# A nanobody against a Rhodobacterales metallopeptidase family protein

The surface that this nanobody covered was a patchwork of helices and loops, largely nonpolar with a few charged residues around its border. It belonged to a metallopeptidase family protein from Rhodobacterales, possibly a single domain of it. Every structure and outcome here came from computation, and none was tested at the bench.

The target sequence: MRHDDAHFERIARETVEAFPPALLKAAREVSLRVAEWPTPEMMADLDIRDPRDLTGLYEGTPLPEKSFSDPAPWPDTVWLFRQPILAEWRERPGQSLDELIAHVTVHEFAHHFGWSDEEIGRIAPWWE

The starting nanobody: EVQLVESGGGLVQAGGSLRLSCVASGIISNLFFMAWYRQPPGNERDWVATIFIDVIEYADSVKGRFTVSRDNAKNTLYLQMNSLEPEDTATYYCWDVISIIWGQGTLVTVSS

Co-folded model of the target and the binder:
């Protein structure tokens, strides 16, 4: 129960609710989904061989790139992948599962807000 | 283990200033997603300010008087509180959103 889909979703939504007001309205419009594993299509699109290497995924058009005349062809979605997250948690002594869920959530939403991995890494170098 | 330790609270007269510090120990938190909350005596915790990456926002009641800053080299988050009012009396907590960790709090008392 503590590690099921409902738990992952609850922690992720609580994390989203902590965003500053300027970002929160936009964050609430993003579809948040929990899945067991990334799909083969997701892995192929990202050239990933080991599904355990993909803990989360942002699919969509980041806010700075949205255009009225060129609307995104599909909804913005943040995915959390339960089994990859659990696998990573088991390798990190002293870090709680809830902390790891929050980390993955914030990272994927940062992409929605328009931050690149490089920008996040410069400010939050624990991103590895 | 991640720990947050607030300091800098005390007794100050209305109109005065204090700077609170929140020192993070542990490597898990980089202070990029942090918040200040306060709990007035006998009341619930109230949001004061949040810093996310380079976005900083404040509750309306403290805008223009309080300033958040971060010193990553010292792993310390600051809350500069100016023009203090008796209504600012509270225990102030820092919160690491990612680690889901609260500090122990530091008491600020603003006298008339």
């Amino acid at each position: 129960m503590r590690h099921d889909d409902a738990h992952f979703e609850r922690i992720a939504r609580e994390t989203v609710e902590a965003f500053p007001p300027a970002l929160l309205k936009a964050a609430r419009e993003v579809s948040l989904r929990v899945a067991e594993w990334p799909t083969p299509e997701m892995m192929a699109d990202l050239d990933i061989r080991d599904p355990r290497d993909l803990t989360g995924l942002y699919e969509g058009t980041p806010l700075p790139e949205k255009s009225f005349s060129d609307p995104a062809p599909w909804p913005d979605t943040v995915w959390l992948f339960r089994q990859p997250i659990l696998a990573e948690w088991r390798e990190r002594p002293g870090q709680s599962l809830d902390e790891l869920i929050a980390h993955v959530t914030v990272h994927e939403f940062a992409h929605h807000f328009g931050w690149s991995d490089e920008e996040i890494g410069r400010i939050a170098p624990w991103w590895e | 283990e991640v720990q947050l330790v607030e300091s800098g609270g005390g007794l100050v007269q209305a109109g005065g200033s204090l700077r609170l510090s929140c020192v993070a120990s542990g490597i898990i938190s980089n202070l990029f997603f942090m918040a200040w909350y306060r709990q007035p005596p006998g009341n619930e915790r109230d949001w004061v300010a949040t810093i996310f990456i380079d976005v900083i926002e404040y509750a309306d009641s403290v805008k223009g008087r309080f300033t958040v800053s971060r010193d990553n080299a010292k792993n310390t988050l600051y809350l500069q509180m100016n023009s203090l009012e008796p209504e600012d009396t509270a225990t102030y907590y820092c919160w690491d959103v990612i680690s889901i960790i609260w500090g122990q709090g530091t008491l600020v008392t603003v006298s008339s």

Residues are numbered sequentially along each chain, without an antibody scheme. Each step changed the parent sequence, meaning the best design up to that point, and was compared with it.

## The CDR2 face and its neighbours

Step 1 combined F32L in CDR1 with F52Y in CDR2, and predicted affinity decreased sharply. The binder's Phe32 had rested on the target's Val106 and Ala124, while its Phe52 had filled a hydrophobic hollow lined by Phe19, Pro20, Leu23, Val106, Phe113 and Trp115. The variant had no reliable pose. Losing one ring could have left a gap, and the hydroxyl added to the other may have been costly to bury.

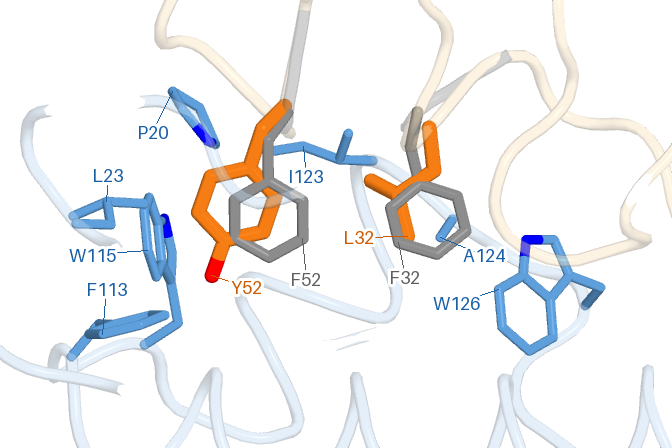
F52Y and F32L laid onto the parent's pose, with old side chains in gray, new ones in orange and target residues, including Leu23, Trp115 and Ala124, in blue. Dashes in these pictures mark polar contacts in a single prediction; the description keeps to bonds found in a majority of the models.

Step 2 brought N30S, F52L and I98L, which together were predicted to diminish binding greatly. The binder's Asn30 had touched the target's Trp126, and its Ile98, in CDR3, had lain along a target helix at Ala102, His103 and Val106. With all three loops altered and no dependable pose, the loss could not be traced to one change.

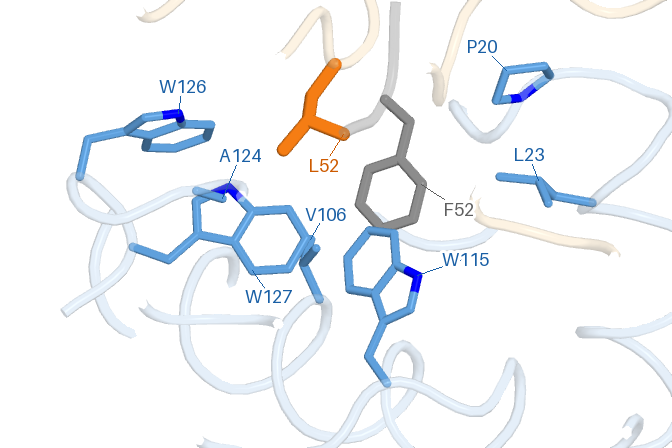
F52L near the target's Pro20, Leu23, Val106 and Trp115.

Step 3 made F52L alone, and predicted affinity decreased. Leucine still reached the target's Phe19 and Pro20 but lost Leu23, Val106, Phe113 and Trp115. Elsewhere, the binder's Ile100 came away from the target's Asp98. Being hydrophobic was apparently not enough here: the hollow seemed to need the length and flat face of the phenyl ring.

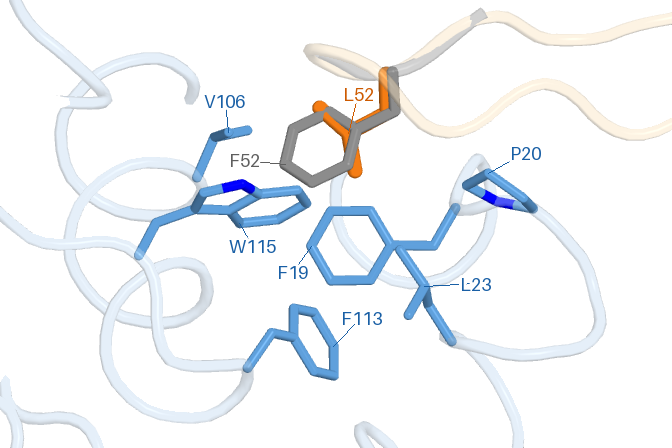
F52L among the target's Phe19, Pro20, Leu23, Phe113 and Trp115.

In step 4, V55I and V97R were predicted to diminish binding severely. The binder's Val55 had sat against the target's Pro20 and Trp115, and its Val97 against Ala18. No trustworthy pose emerged. A long, charged arginine was plausibly a poor substitute in a small nonpolar contact, although the larger isoleucine could also have contributed.

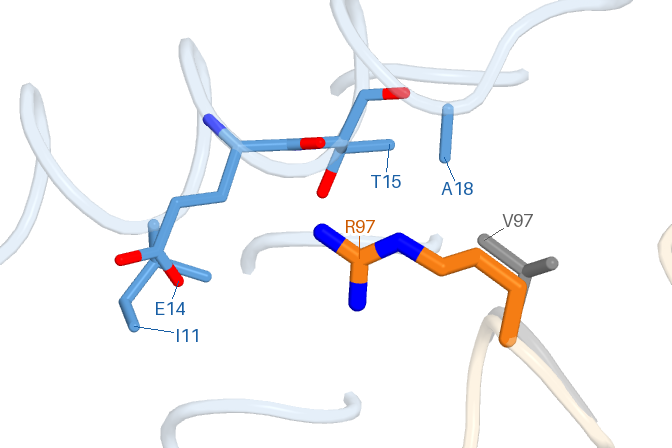
V97R beside the target's Ile11, Glu14, Thr15 and Ala18.

Step 5 paired F32Y with E57D, and predicted affinity increased. The binder's Tyr32 kept the contacts with the target's Val106 and Ala124, reached Trp126, and both leaned on His103 and formed a hydrogen bond to it. The shorter Asp57 stopped packing against the target's Ala22 but held the hydrogen bond to its backbone, along with the contacts to Pro20 and Pro21. The binder's Asn30 lost Trp126.

A hydroxyl that found a polar partner while its ring stayed packed was the likeliest source of the gain, though neither change was tried alone. Both were carried into the new parent sequence.

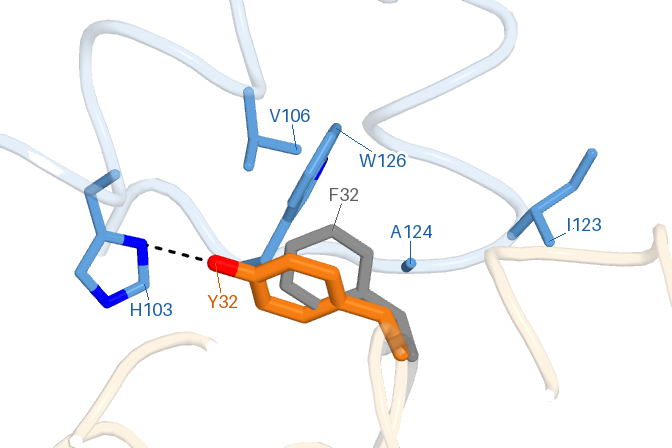
F32Y with the target's His103, Val106, Ala124 and Trp126.

## CDR1 and the central patch

Step 6 made I27V, and predicted affinity stayed about level. Neither isoleucine nor valine had a lasting contact with the target from this CDR1 position, so the lost methyl group presumably mattered little. The parent kept Ile27.

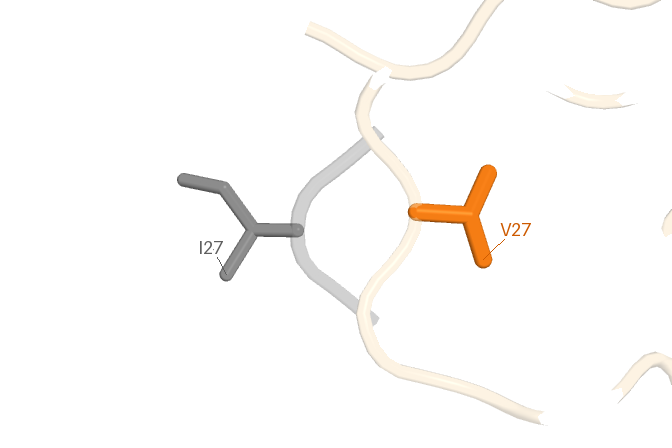
I27V, with the old binder laid onto the new pose and no target residue near enough to draw.

With I28N, F52V and I53V in step 7, predicted affinity decreased steeply. The binder's Ile28 had met the target's Glu99, and its Ile53 had covered Trp115 and Ile123, next to the Phe52 hollow. The variant could not be placed with confidence. Valine is smaller even than leucine, so poor filling at position 52 was a reasonable suspect, perhaps compounded by shortening its neighbour.

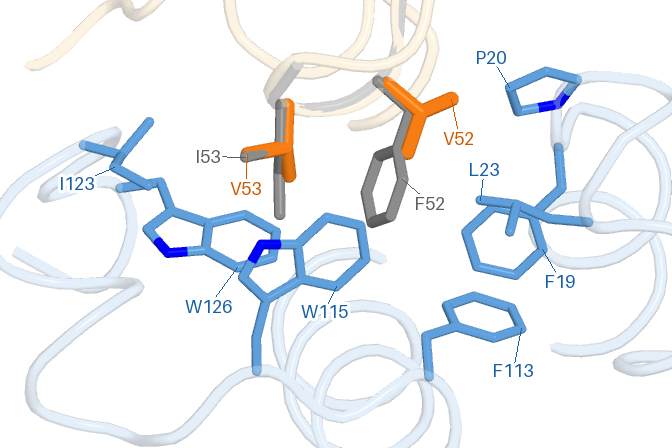
F52V and I53V laid onto the parent's pose, near the target's Phe19, Phe113, Trp115 and Ile123.

Step 8 was the single change F33Y, which was predicted to diminish binding drastically. The binder's Phe33 had nestled against the target's Ala18, Phe19 and Val106, and adding one hydroxyl left no credible pose. The site probably matched phenylalanine closely in both shape and nonpolar character. The same substitution had been part of a predicted gain one residue earlier in the chain, but there a histidine was available to pair with the hydroxyl.

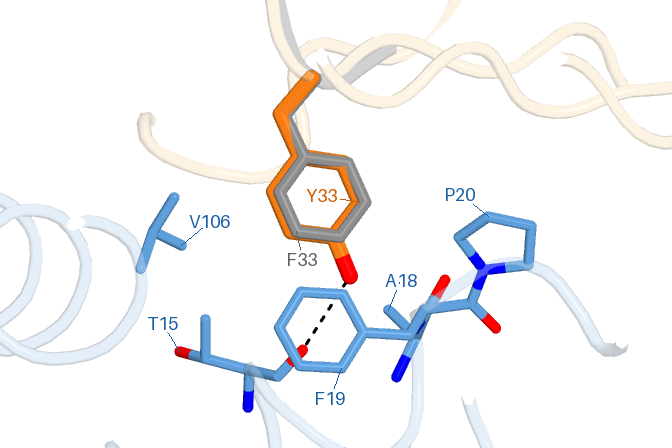
F33Y beside the target's Thr15, Ala18, Phe19 and Val106.

Step 9 joined I28F to F52L, and the predicted decrease in affinity was large. No convincing pose remained. Leucine had already underfilled the hollow in step 3, and a ring at binder position 28, where isoleucine had touched the target's Glu99, evidently did not compensate.

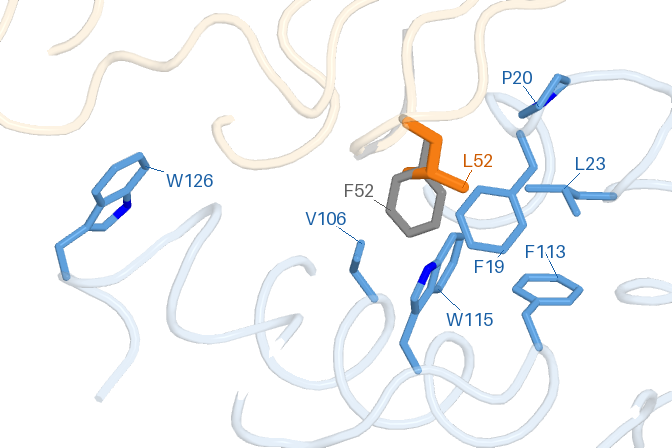
F52L with the target's Phe19, Leu23, Val106, Phe113 and Trp115.

Y32F, F33I and I100L, in step 10, were predicted to diminish binding substantially. The binder's Phe32 lost the target's His103 and Trp126, and now lay against Val106, His107, Ala110, Ile120 and Ala124. Ile33 held Phe19 and Val106 but missed Ala18, and Leu100 gave up Asp98. Although the binder's Phe52 also gained Ala110, the new nonpolar contacts apparently could not repay the lost hydrogen bond and the altered fit at positions 33 and 100.

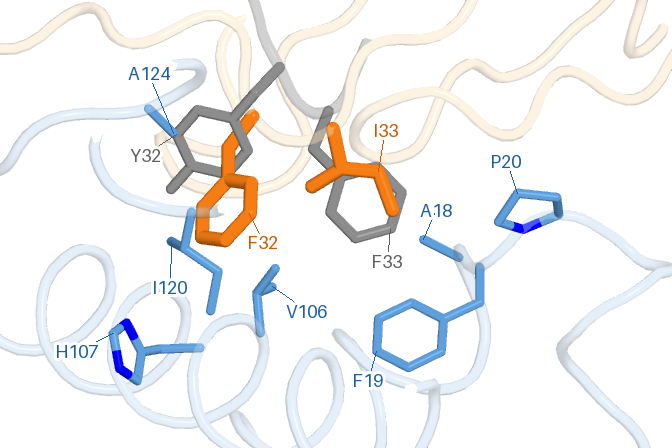
Y32F and F33I near the target's Ala18, Phe19, Val106, His107 and Ala124.

Step 11 introduced I28V and F33H, and predicted affinity decreased markedly. The binder's Val28 left the target's Glu99 and only grazed Trp126. His33 stayed on Ala18 and Phe19 and made a hydrogen bond to the Ala18 backbone, but no longer reached Val106. The binder's Tyr32 picked up the target's Ile123, and its Ser99 formed a hydrogen bond to the target's Glu99. These gains seemed a poor exchange for a nonpolar ring bridging two target helices.

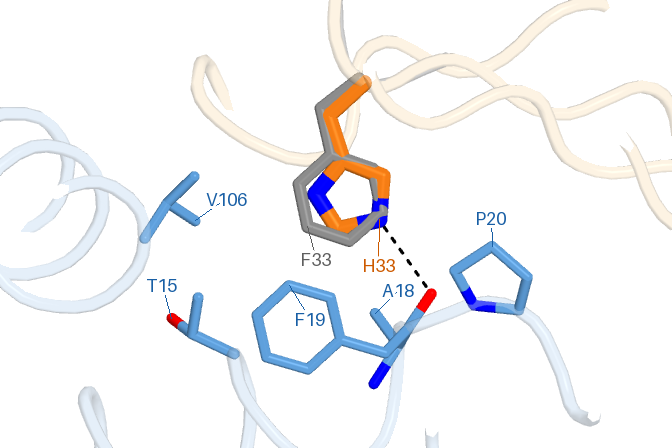
F33H with the target's Ala18, Phe19, Pro20 and Val106.

For step 12, the changes were F33W, I98V and S99P, and they were predicted to diminish binding heavily. The binder's Trp33 retained Phe33's partners, Val98 lost the target's Val106, and Pro99 settled against Glu99. Farther away, the binder's Asp54 gained packing and a hydrogen bond with the target's Trp115, and its Arg70 met Ile123. Meanwhile, the binder's Trp47, Thr50 and Phe52 lost the target's Pro21, Pro20 and Phe113, respectively. Such scattered differences suggested that the whole nanobody had shifted, perhaps pushed by the bulkier ring or the stiffer loop.

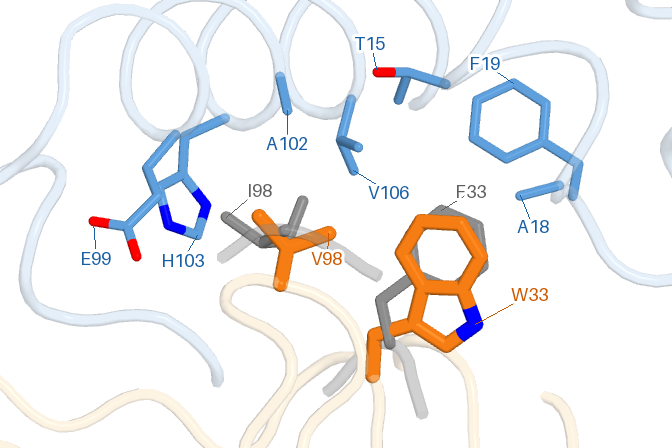
F33W and I98V near the target's Ala18, Phe19, Ala102, His103 and Val106.

## The edges of the interface

Step 13 combined I28G, S29A and S99N, and predicted affinity decreased sharply. The binder's Ile28 had lain against the target's Glu99, Ser99 had only brushed it, and Ser29 had made no stable contact. Those modest contacts did not explain why the variant lacked a reliable pose.

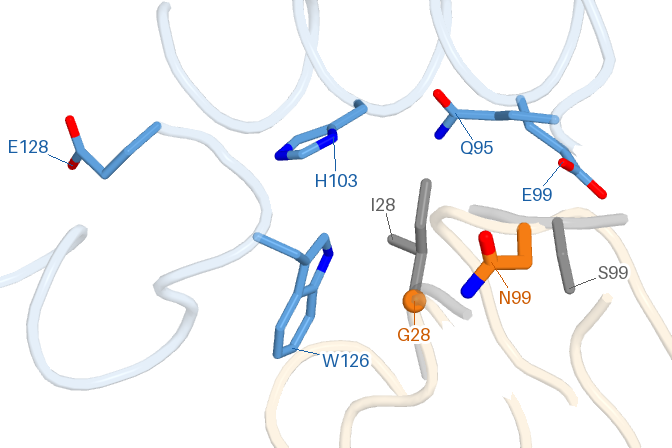
I28G and S99N near the target's Gln95, Glu99, His103 and Trp126.

S99D, on its own in step 14, was predicted to diminish binding greatly. It placed a carboxylate where the binder's serine had sat close to the target's Glu99, and no dependable pose was found. Charge repulsion was a plausible cause. Neutral proline and asparagine had also appeared in large predicted losses, though among other changes, so this spot may have needed serine's small size as well.

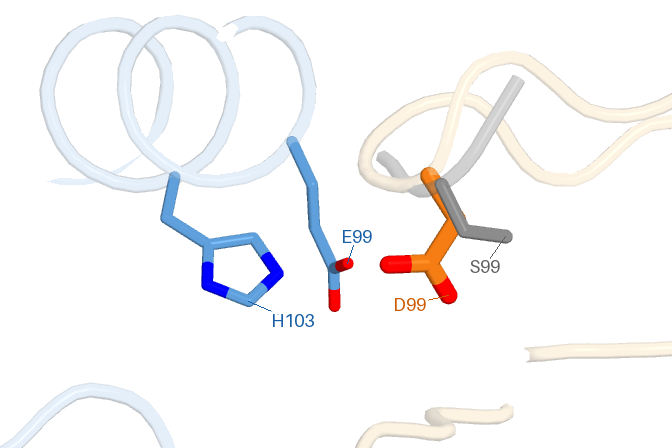
S99D beside the target's Glu99 and His103.

Step 15 made D54P, D57F and V97F, and predicted affinity decreased severely. The binder's Asp54 had just skimmed the target's Trp115, Asp57 had made the hydrogen bond to the Ala22 backbone, and Val97 had touched Ala18. The variant's placement was uncertain. A phenylalanine side chain cannot make that hydrogen bond, proline could have bent CDR2, and a ring at position 97 may have crowded the target's helix.

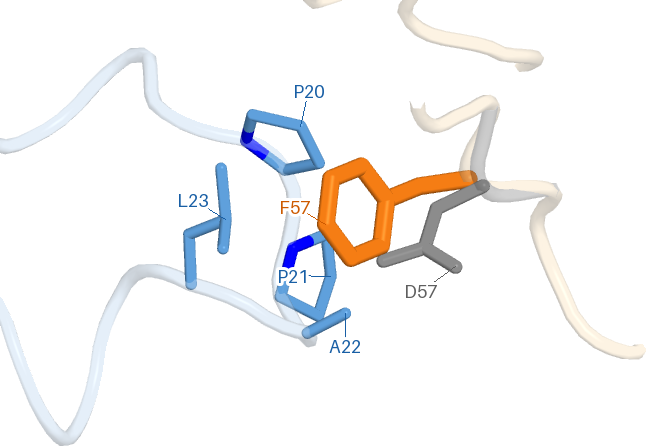
D57F laid onto the parent's pose, next to the target's Pro20, Pro21, Ala22 and Leu23.

In step 16, F52I and V55M were predicted to diminish binding by a wide margin. Both changes lay at the hydrophobic hollow, where the binder's Val55 now touched the target's Leu23 as well as Pro20 and Trp115. There was no trustworthy pose. Isoleucine probably could not fill the ring's place, and a longer methionine nearby did not make up the difference.

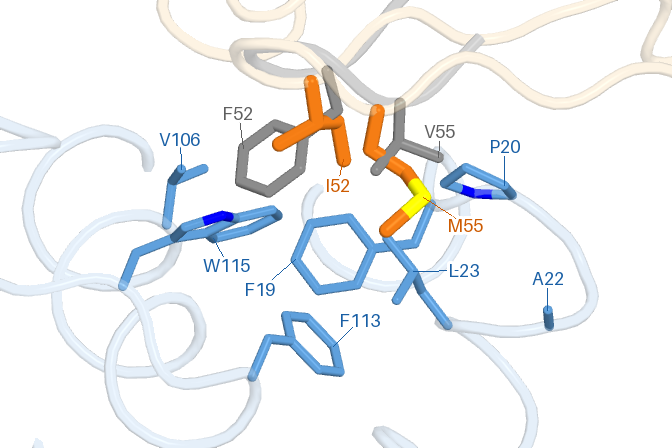
F52I and V55M among the target's Phe19, Pro20, Leu23, Phe113 and Trp115.

Step 17 made I100R, which was predicted to boost binding. The binder's isoleucine had touched only the target's Asp98. Arginine kept that contact and extended to form a salt bridge with the target's Glu14, a gain that apparently outweighed its closeness to the like-charged Arg10. This change stood alone, so the credit belonged to it, and Arg100 entered the parent sequence.

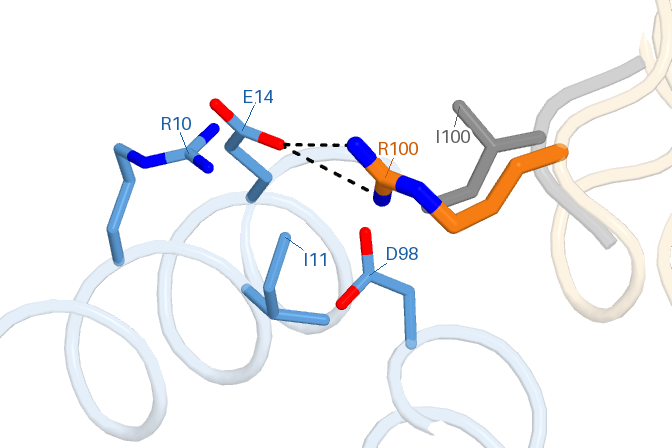
I100R with the target's Arg10, Ile11, Glu14 and Asp98.

Step 18 brought I28G, I53L and D54T, and predicted affinity increased. The binder's Ile28 had by then only grazed the target's Pro125, and glycine brushed Gln95 instead. Leu53 preserved the contacts with Trp115 and Ile123, and Thr54 lightly touched both. The binder's Ser99 drew closer to the target's Glu99. Removing a charge beside nonpolar residues may have helped, but these small differences gave no clear explanation. All three changes were kept, including the glycine that had been part of the predicted loss in step 13.

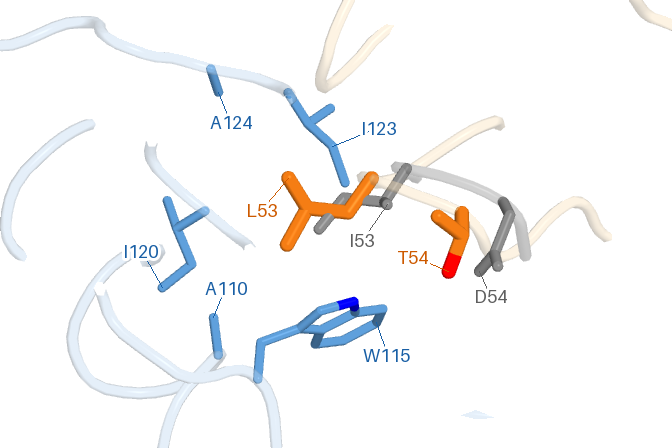
I53L and D54T near the target's Trp115, Ile120 and Ile123.

## The whole interface

The design from step 18 was the best overall, carrying I28G, F32Y, I53L, D54T, E57D and I100R. Its predicted affinity was far above that of the starting nanobody, and its interface was modelled with confidence. In this complex, the binder's Arg100 also lay against the target's Ile11 and formed a hydrogen bond to its backbone.

The final sequence: EVQLVESGGGLVQAGGSLRLSCVASGIGSNLYFMAWYRQPPGNERDWVATIFLTVIDYADSVKGRFTVSRDNAKNTLYLQMNSLEPEDTATYYCWDVISRIWGQGTLVTVSS

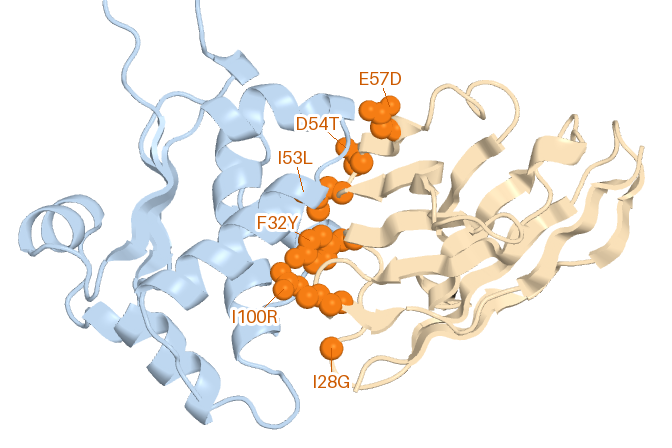
The whole final complex, with the target in pale blue, the binder in pale orange and side chains that differ from the start as orange spheres.

The predictions favored a closely fitted nonpolar centre. On the binder, this meant phenylalanine at position 52, reaching from the target's Phe19 to Phe113 and Trp115, and phenylalanine at position 33, spanning Ala18, Phe19 and Val106. Aliphatic side chains at binder positions 53, 55, 97 and 98 surrounded these rings, while Trp47, Thr50 and Trp95 covered the target's Pro21, Pro20 and Ala18.

Around that centre, the predictions favored polar groups with a specific partner: the binder's Tyr32 with the target's His103, Asp57 with the Ala22 backbone, and Arg100 with Glu14. They argued against smaller side chains at position 52, an added hydroxyl at either central ring, and a negative charge at binder position 99. Other replacements for Phe33, and large side chains at position 97, also looked risky, although these appeared only alongside other changes.